Mutating a minibinder against chorismate mutase

The target is chorismate mutase from Chloracidobacterium.

Target sequence: MTLHEYRRLIDETDAQLLALLNRRAELVIAIAHLKHAQGLPVHIPAREMEVLTQVIASNTGPLDDQAVRRLFESIIAESRRLEHRVLGTPEDTPAASHEGR

Starting binder sequence: SEAIRRAKKIIREILQDLLEAGEEEEDSFEYYAYKDFLEFMLEAKSKGIFTKAQQKELLKYFKEALKEYKEKWRALQ

Predicted complex (target, then binder):
Amino acid sequence: MTLHEYRRLIDETDAQLLALLNRRAELVIAIAHLKHAQGLPVHIPAREMEVLTQVIASNTGPLDDQAVRRLFESIIAESRRLEHRVLGTPEDTPAASHEGR
Amino acid sequence: SEAIRRAKKIIREILQDLLEAGEEEEDSFEYYAYKDFLEFMLEAKSKGIFTKAQQKELLKYFKEALKEYKEKWRALQ
């Protein structure tokens, strides 16, 4: 295959990746509304750690585990921003206690 | 296998140590459980000890054990 053909495949793959990210975002919004209706907090550090653990444990490469971790940390951070935006709540709490352990 | 059996024992030790540490919140208990398990899995992956199928098995085992230990944690409250 040529360089041009590989670039076309990357562009197609990126479109699919973006669609999956936005589908994930739609689910995040639905969950945010459910949590809000139940009086649950938006930010759940244990769930975020669960997500990271699951994707790293399932990683088959060629991305290494640290690359997967960094990518999903960004996805999770954007999900928190989205949740706060749709619920109309402040985005960050500087006193998040779990990071101090 | 023997490696899997030892890994399951280590998982239980992680959870038992956290139970004894006396976390004040269930979310904190669960957070550190996943964090400690991830650290164990990353070290095991760097040593090439487990196949991908075995890594998935250990994750499933961890999640089931965590569910049991969360019940134990709630009982101590």
């Amino acid at each position: 295959m040529t360089l041009h053909e590989y670039r076309r495949l990357i562009d197609e793959t990126d479109a699919q990746l973006l669609a999956l990210l936005n589908r994930r975002a739609e689910l995040v919004i639905a969950i945010a509304h459910l949590k809000h209706a139940q009086g649950l907090p938006v930010h759940i550090p244990a769930r975020e750690m669960e997500v990271l653990t699951q994707v790293i444990a399932s990683n088959t490469g060629p991305l290494d585990d640290q690359a997967v971790r960094r990518l999903f940390e960004s996805i999770i951070a954007e999900s928190r921003r989205l949740e706060h935006r749709v619920l109309g709540t402040p985005e960050d709490t500087p006193a998040a206690s779990h990071e101090g352990r | 296998s023997e490696a899997i059996r030892r890994a399951k024992k280590i998982i239980r030790e992680i959870l038992q140590d956290l139970l004894e540490a006396g976390e004040e919140e269930e979310d904190s208990f669960e957070y550190y459980a996943y964090k400690d398990f991830l650290e164990f899995m990353l070290e095991a992956k760097s040593k090439g000890i487990f196949t991908k199928a075995q890594q998935k098995e250990l994750l499933k085992y961890f999640k089931e054990a965590l569910k049991e230990y969360k019940e134990k944690w709630r009982a101590l409250q």

Every structure and every change in binding described here is a computed prediction, not a measurement.

Problem: If we introduce L42->F + K56->L + L59->R into the starting binder, should we expect an improvement?

Solution: No, expect a decline. In the start, binder L42 on helix 2 rests against target D65, while on helix 3, L59 lies against target Q54 and A57 and K56 grazes target S58. Arginine may suit the leucine's spot poorly, but the mutant cannot be placed reliably on the target, and no single mutation can be blamed.

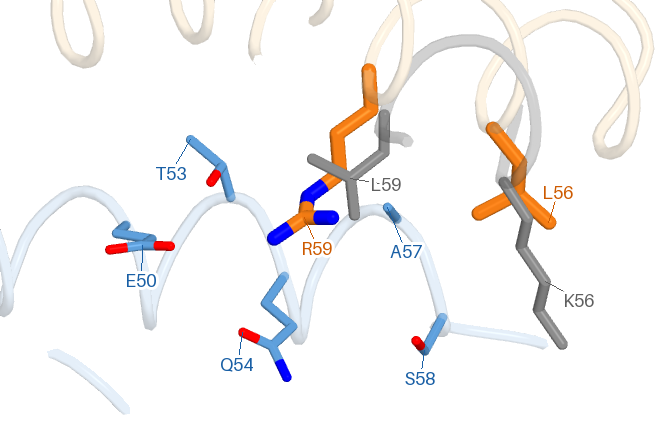
Binder L59->R and K56->L near target Q54, A57 and S58, with old side chains in gray, new ones in orange and target residues in blue. Each close-up shows one of several predicted models, with close polar atoms joined by dashes; the text goes by what most predictions agree on, which may be fewer bonds.

Problem: Suppose we make L18->Y + S28->H + Y31->V. What happens to binding?

Solution: Predicted binding decreases, and the mutant's placement is uncertain. Of these binder residues, only Y31 has steady contacts beforehand, with target P45, A46, M49 and H98. A small valine probably cannot cover that patch, though the other mutations may contribute.

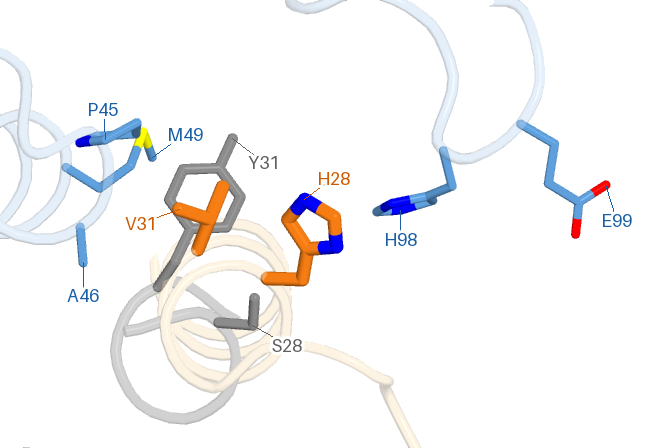
Binder Y31->V and S28->H near target P45, A46, M49 and H98.

Problem: Does S28->H + L42->N + K63->V favor binding or disfavor it?

Solution: The prediction disfavors it. Binder K63 forms a salt bridge with target E50 and a hydrogen bond with target Q54, neither of which a valine side chain can make. Asparagine also replaces the leucine lying against target D65. Either change could matter, but there is no dependable model of this complex.

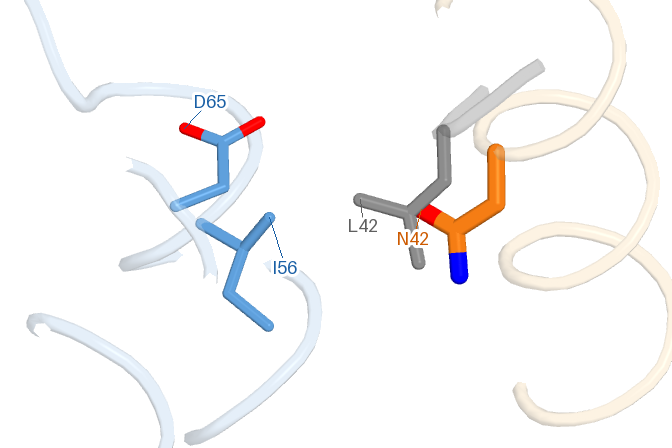
Binder L42->N near target I56 and D65.

Problem: Does K45->H leave the binder's affinity intact?

Solution: Yes, predicted affinity is about the same. Binder K45 has a salt bridge with target D65, which histidine only brushes. Binder K52 takes over that bridge and adds a hydrogen bond to the backbone of target I56, which may offset the loss. The start remains the best design so far.

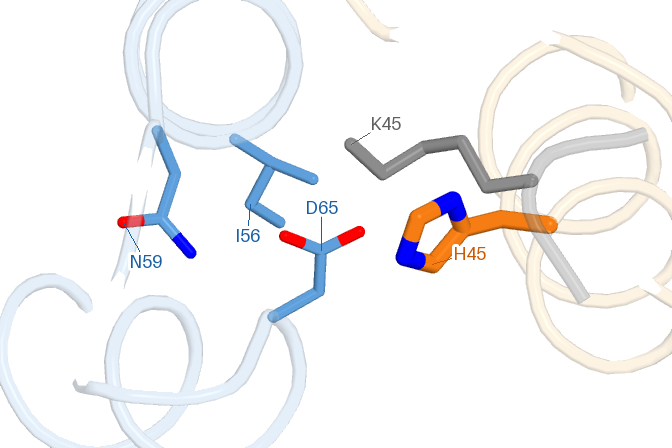
Binder K45->H near target I56, N59 and D65.

Problem: Would you keep the Y34->S mutant or drop it?

Solution: Drop it; predicted binding suffers badly. From helix 2, binder Y34 spans target M49, E50 and T53 and donates or accepts a hydrogen bond at that glutamate. Serine keeps a hydroxyl but lacks the ring's reach and surface, which may be why no convincing complex emerges.

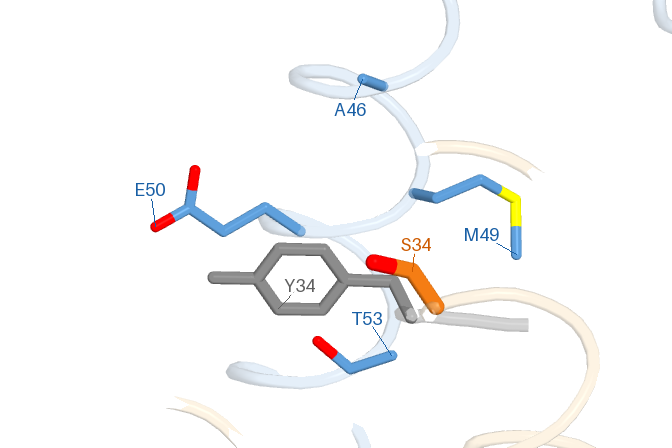
Binder Y34->S near target M49, E50 and T53.

Problem: Should we expect S28->V + Y32->R + L38->S to improve the binder?

Solution: No, expect a steep decline, with no clear docking position. Binder S28 and Y32 have no lasting target contacts, whereas L38 sits against target I56. Losing that hydrophobic pairing to a small polar serine is a plausible cause, although it is not tested alone.

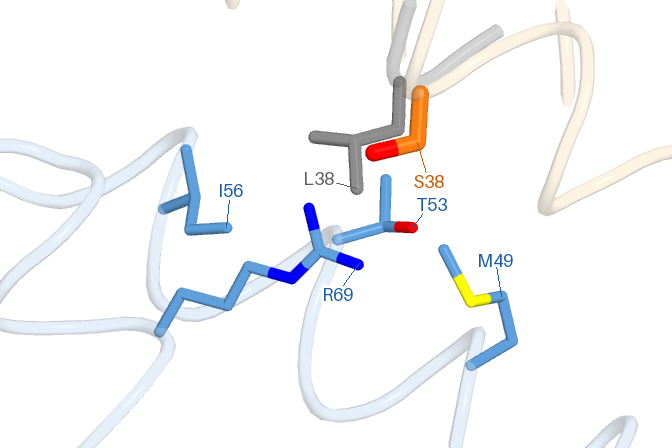
Binder L38->S near target M49, T53 and I56.

Problem: What happens to binding with E23->D + L38->F + K45->H?

Solution: It is predicted to fall sharply. K45->H is tolerated alone, and binder E23 lies in a loop with no steady hold on the target. Suspicion therefore falls on the phenylalanine, which may be too bulky beside target I56, but the modelled complex is too uncertain to confirm this.

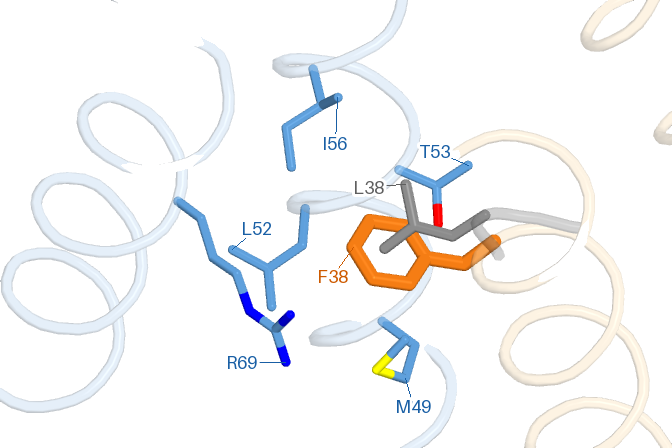
Binder L38->F near target M49, T53, I56 and R69.

Problem: Does Q55->W favor binding or disfavor it?

Solution: It favors predicted binding, and this mutant becomes the best design so far. Like the glutamine, the tryptophan on helix 3 only skims target A57. However, binder M41 now settles against target T53, I56 and A57, so the large ring may help indirectly, by adjusting how nearby side chains pack.

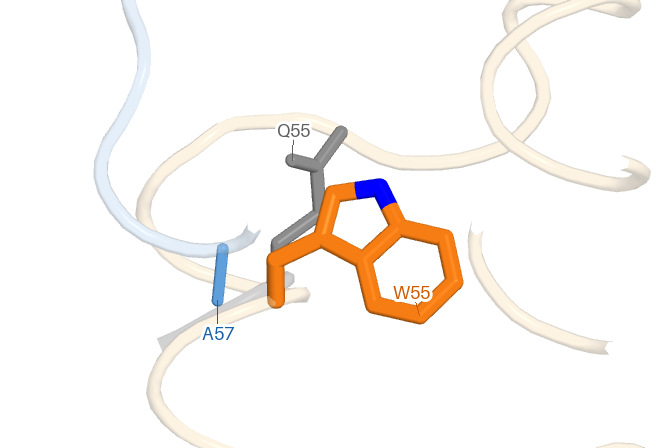
Binder Q55->W near target A57.

Problem: With W55 in the binder, does K45->M leave affinity intact?

Solution: No, predicted affinity drops. Methionine still touches target I56 but loses the lysine's hydrogen bond to that residue's backbone and its salt bridge with target D65. Binder K52 picks up both, much as in the harmless K45->H mutant, so the contacts do not fully explain the drop.

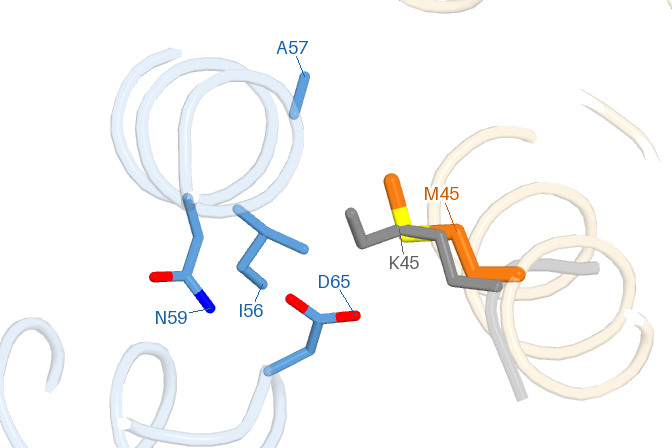
Binder K45->M near target I56, N59 and D65.

Problem: Is Y31->N a mutation to keep or to drop?

Solution: Drop it; modelled binding suffers. Asparagine still meets target P45 and A46 but no longer reaches target M49 or H98. Because this mutation comes alone, it supports the idea that the breadth of the tyrosine ring matters here.

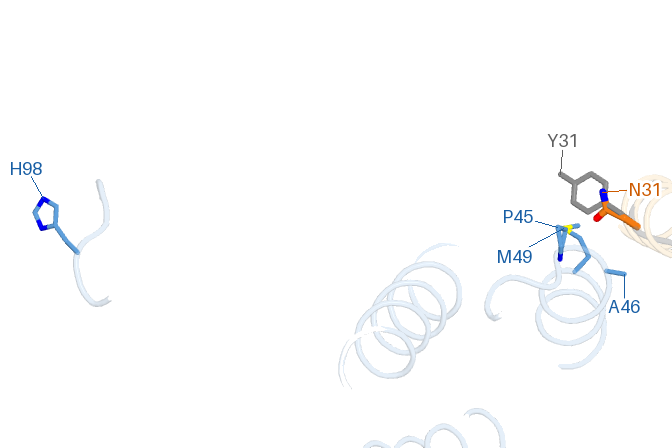
Binder Y31->N near target P45, A46, M49 and H98.

Problem: If we introduce Y34->V, should we expect the binder to improve?

Solution: No, expect a large decline, with no trustworthy bound arrangement. Valine is hydrophobic but probably too short to stretch across target M49, E50 and T53 as tyrosine does. With both serine and valine faring badly, size and shape seem to count for more than polarity.

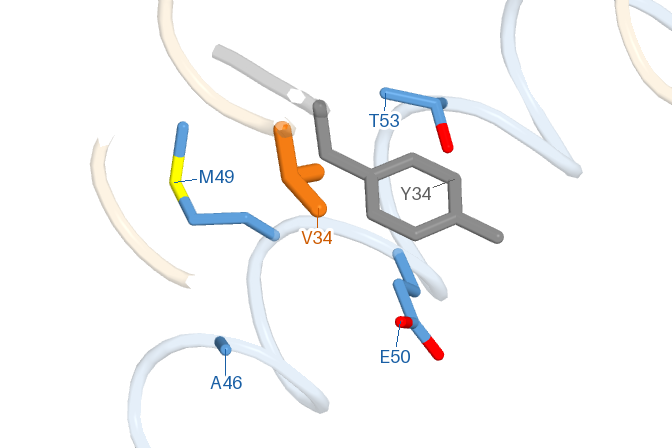
Binder Y34->V near target M49, E50 and T53.

Problem: Suppose we make E30->D + L42->F + K52->Y. What happens to binding?

Solution: Computed binding decreases. The shorter aspartate nearly loses touch with target A46, while tyrosine keeps the lysine's contact with target T60. Binder F42 extends beyond the leucine's partner, target I56, to target D65, Q66 and R69. Touching more residues need not mean a better fit, though the blame cannot be divided here.

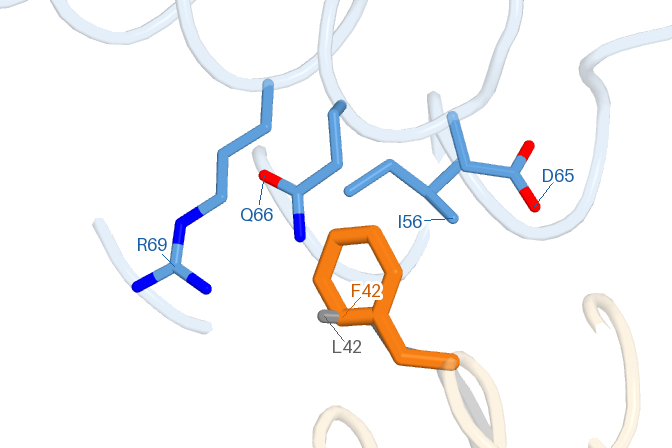
Binder L42->F near target I56, D65, Q66 and R69.

Problem: Does L18->D + D27->M + L59->H work for binding or against it?

Solution: Against it, in the prediction. Binder D18 gains a salt bridge with target R101, M27 leans on target I44, and H59 meets target Q54 and A57. Meanwhile binder K63 loses its hydrogen bond and packing with target Q54. That loss, or a charge replacing leucine in helix 1, may outweigh the gains.

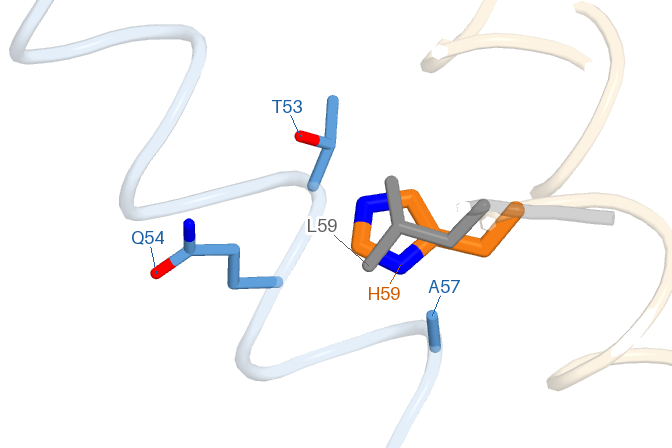
Binder L59->H near target T53, Q54 and A57.

Problem: Is affinity preserved after M41->Y + K52->P + K63->H?

Solution: No, it is expected to drop. Binder Y41 gains a hydrogen bond to the backbone of target A57 but leaves target T53, and proline gives up the contact with target T60. Histidine loses the lysine's salt bridge with target E50 and hydrogen bond with target Q54. This again hints that binder K63 is useful, without isolating it.

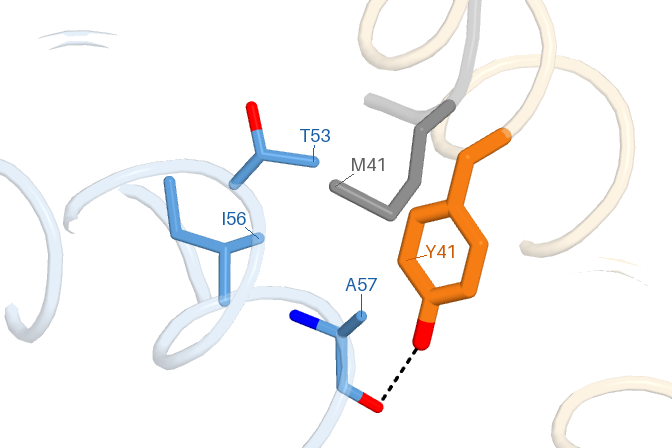
Binder M41->Y near target T53, I56 and A57.

Problem: Would you keep the E23->Y + K45->H + K56->Q mutant or drop it?

Solution: Keep it; predicted binding improves, making this the best design so far. Binder Q56 meets target A57 and hydrogen-bonds to target S58, where lysine had no steady contact. Binder Y23 lies against target R101 in place of a salt bridge, and D27 gains a hydrogen bond to the backbone of target A46. Binder H45 only grazes target D65 and M41 loses its contacts, but K52 takes over the backbone bond to target I56. Together, the gains apparently outweigh the losses.

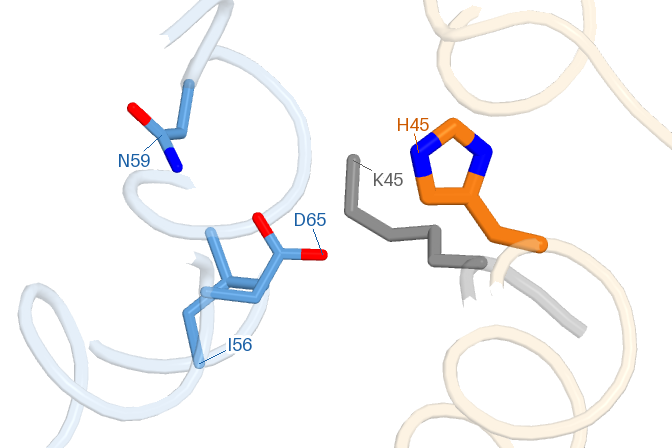
Binder K45->H near target I56, N59 and D65.

Problem: If we add Y23->F + F50->I + W55->F to that design, should we expect an improvement?

Solution: Yes, improvement is expected, and all three mutations carry forward. Binder F55 covers target I56 and A57, as the tryptophan does by this stage. Binder loop residues F23 and I50 make no steady target contact, and Q56 loses its hydrogen bond to target S58. The contacts do not account for the gain.

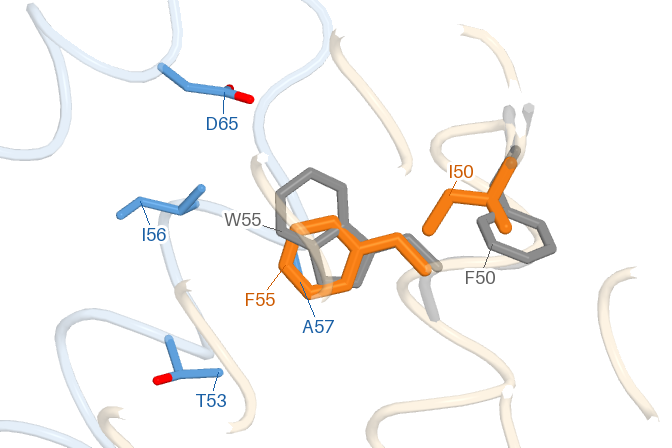
Binder W55->F and F50->I near target T53, I56, A57 and D65.

Problem: What happens to binding if we introduce D27->T + L38->Y + K63->Y?

Solution: Predicted binding decreases greatly, despite new hydrogen bonds from binder Y38 to target R69 and from Y63 to target E50. Gone are the salt bridge with target E50, the bond to the backbone of target A46, and binder Y34's contact with target T53. A ring at binder position 38 may crowd the interface, though all three mutations could share the cost.

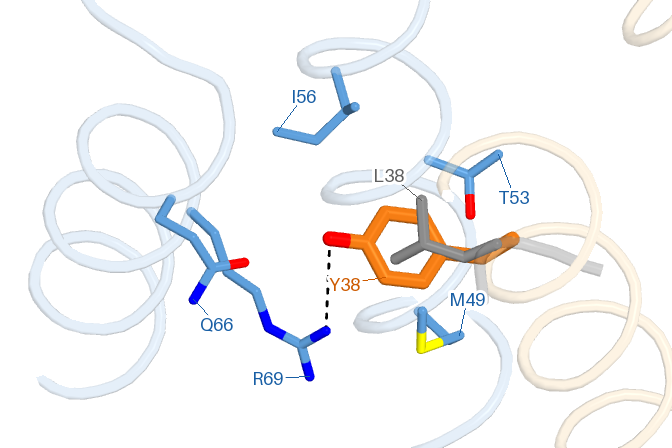
Binder L38->Y near target M49, T53, I56 and R69.

Problem: Does L42->F on its own favor binding or disfavor it?

Solution: It strongly disfavors predicted binding. Phenylalanine keeps the leucine's contact with target D65 and adds target Q66, but binder K63 loses its hydrogen bond to target Q54. The larger ring may shift how the binder sits, although such modest contact changes hardly explain so large a fall.

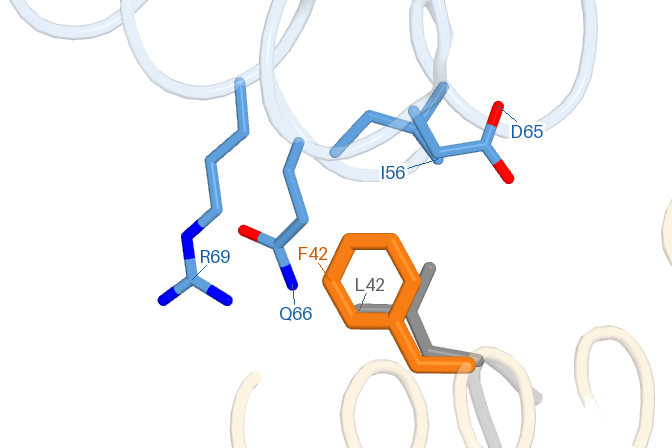
Binder L42->F near target I56, D65, Q66 and R69.

The best design overall differs from the start by E23->F + K45->H + F50->I + Q55->F + K56->Q. It is predicted to bind far better than the start, with a confidently modelled interface.

Final binder sequence: SEAIRRAKKIIREILQDLLEAGFEEEDSFEYYAYKDFLEFMLEAHSKGIITKAQFQELLKYFKEALKEYKEKWRALQ

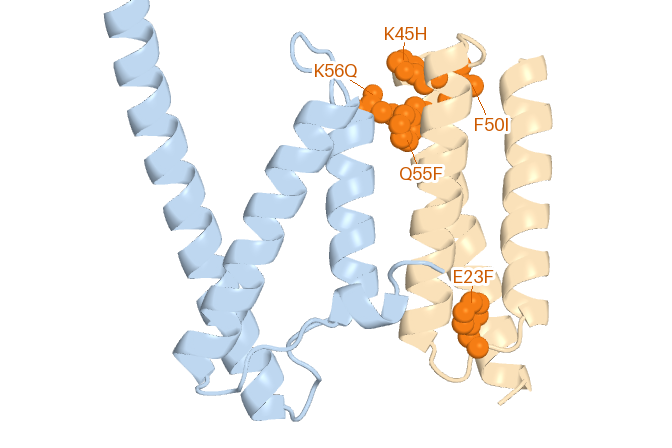
The whole final complex, with the target in pale blue, the binder in pale orange and side chains that differ from the start as orange spheres.

Against this target, the predictions favor laying binder helices 2 and 3 along the helix that runs from target P45 to S58. On helix 2, they favor broad aromatic side chains at binder Y31 and Y34, covering target P45, A46, M49, E50 and T53, followed by medium-sized hydrophobic ones: L38 against target T53 and I56, and L42 against target D65.

On helix 3, they favor an aromatic ring at binder position 55, beside target I56 and A57. Combined mutations suggest, less firmly, glutamine at 56 and leucine at 59. Polar contacts flank this packing, with binder D27 bonding to the backbone of target A46, and binder K52 and K63 pairing with the acidic target residues D65 and E50, respectively.

In the binder, the predictions argue against shrinking Y31 or Y34, putting phenylalanine at 42, or putting methionine at 45. Every mutant that replaces L38, K52, L59 or K63 also fares worse, though always alongside other mutations.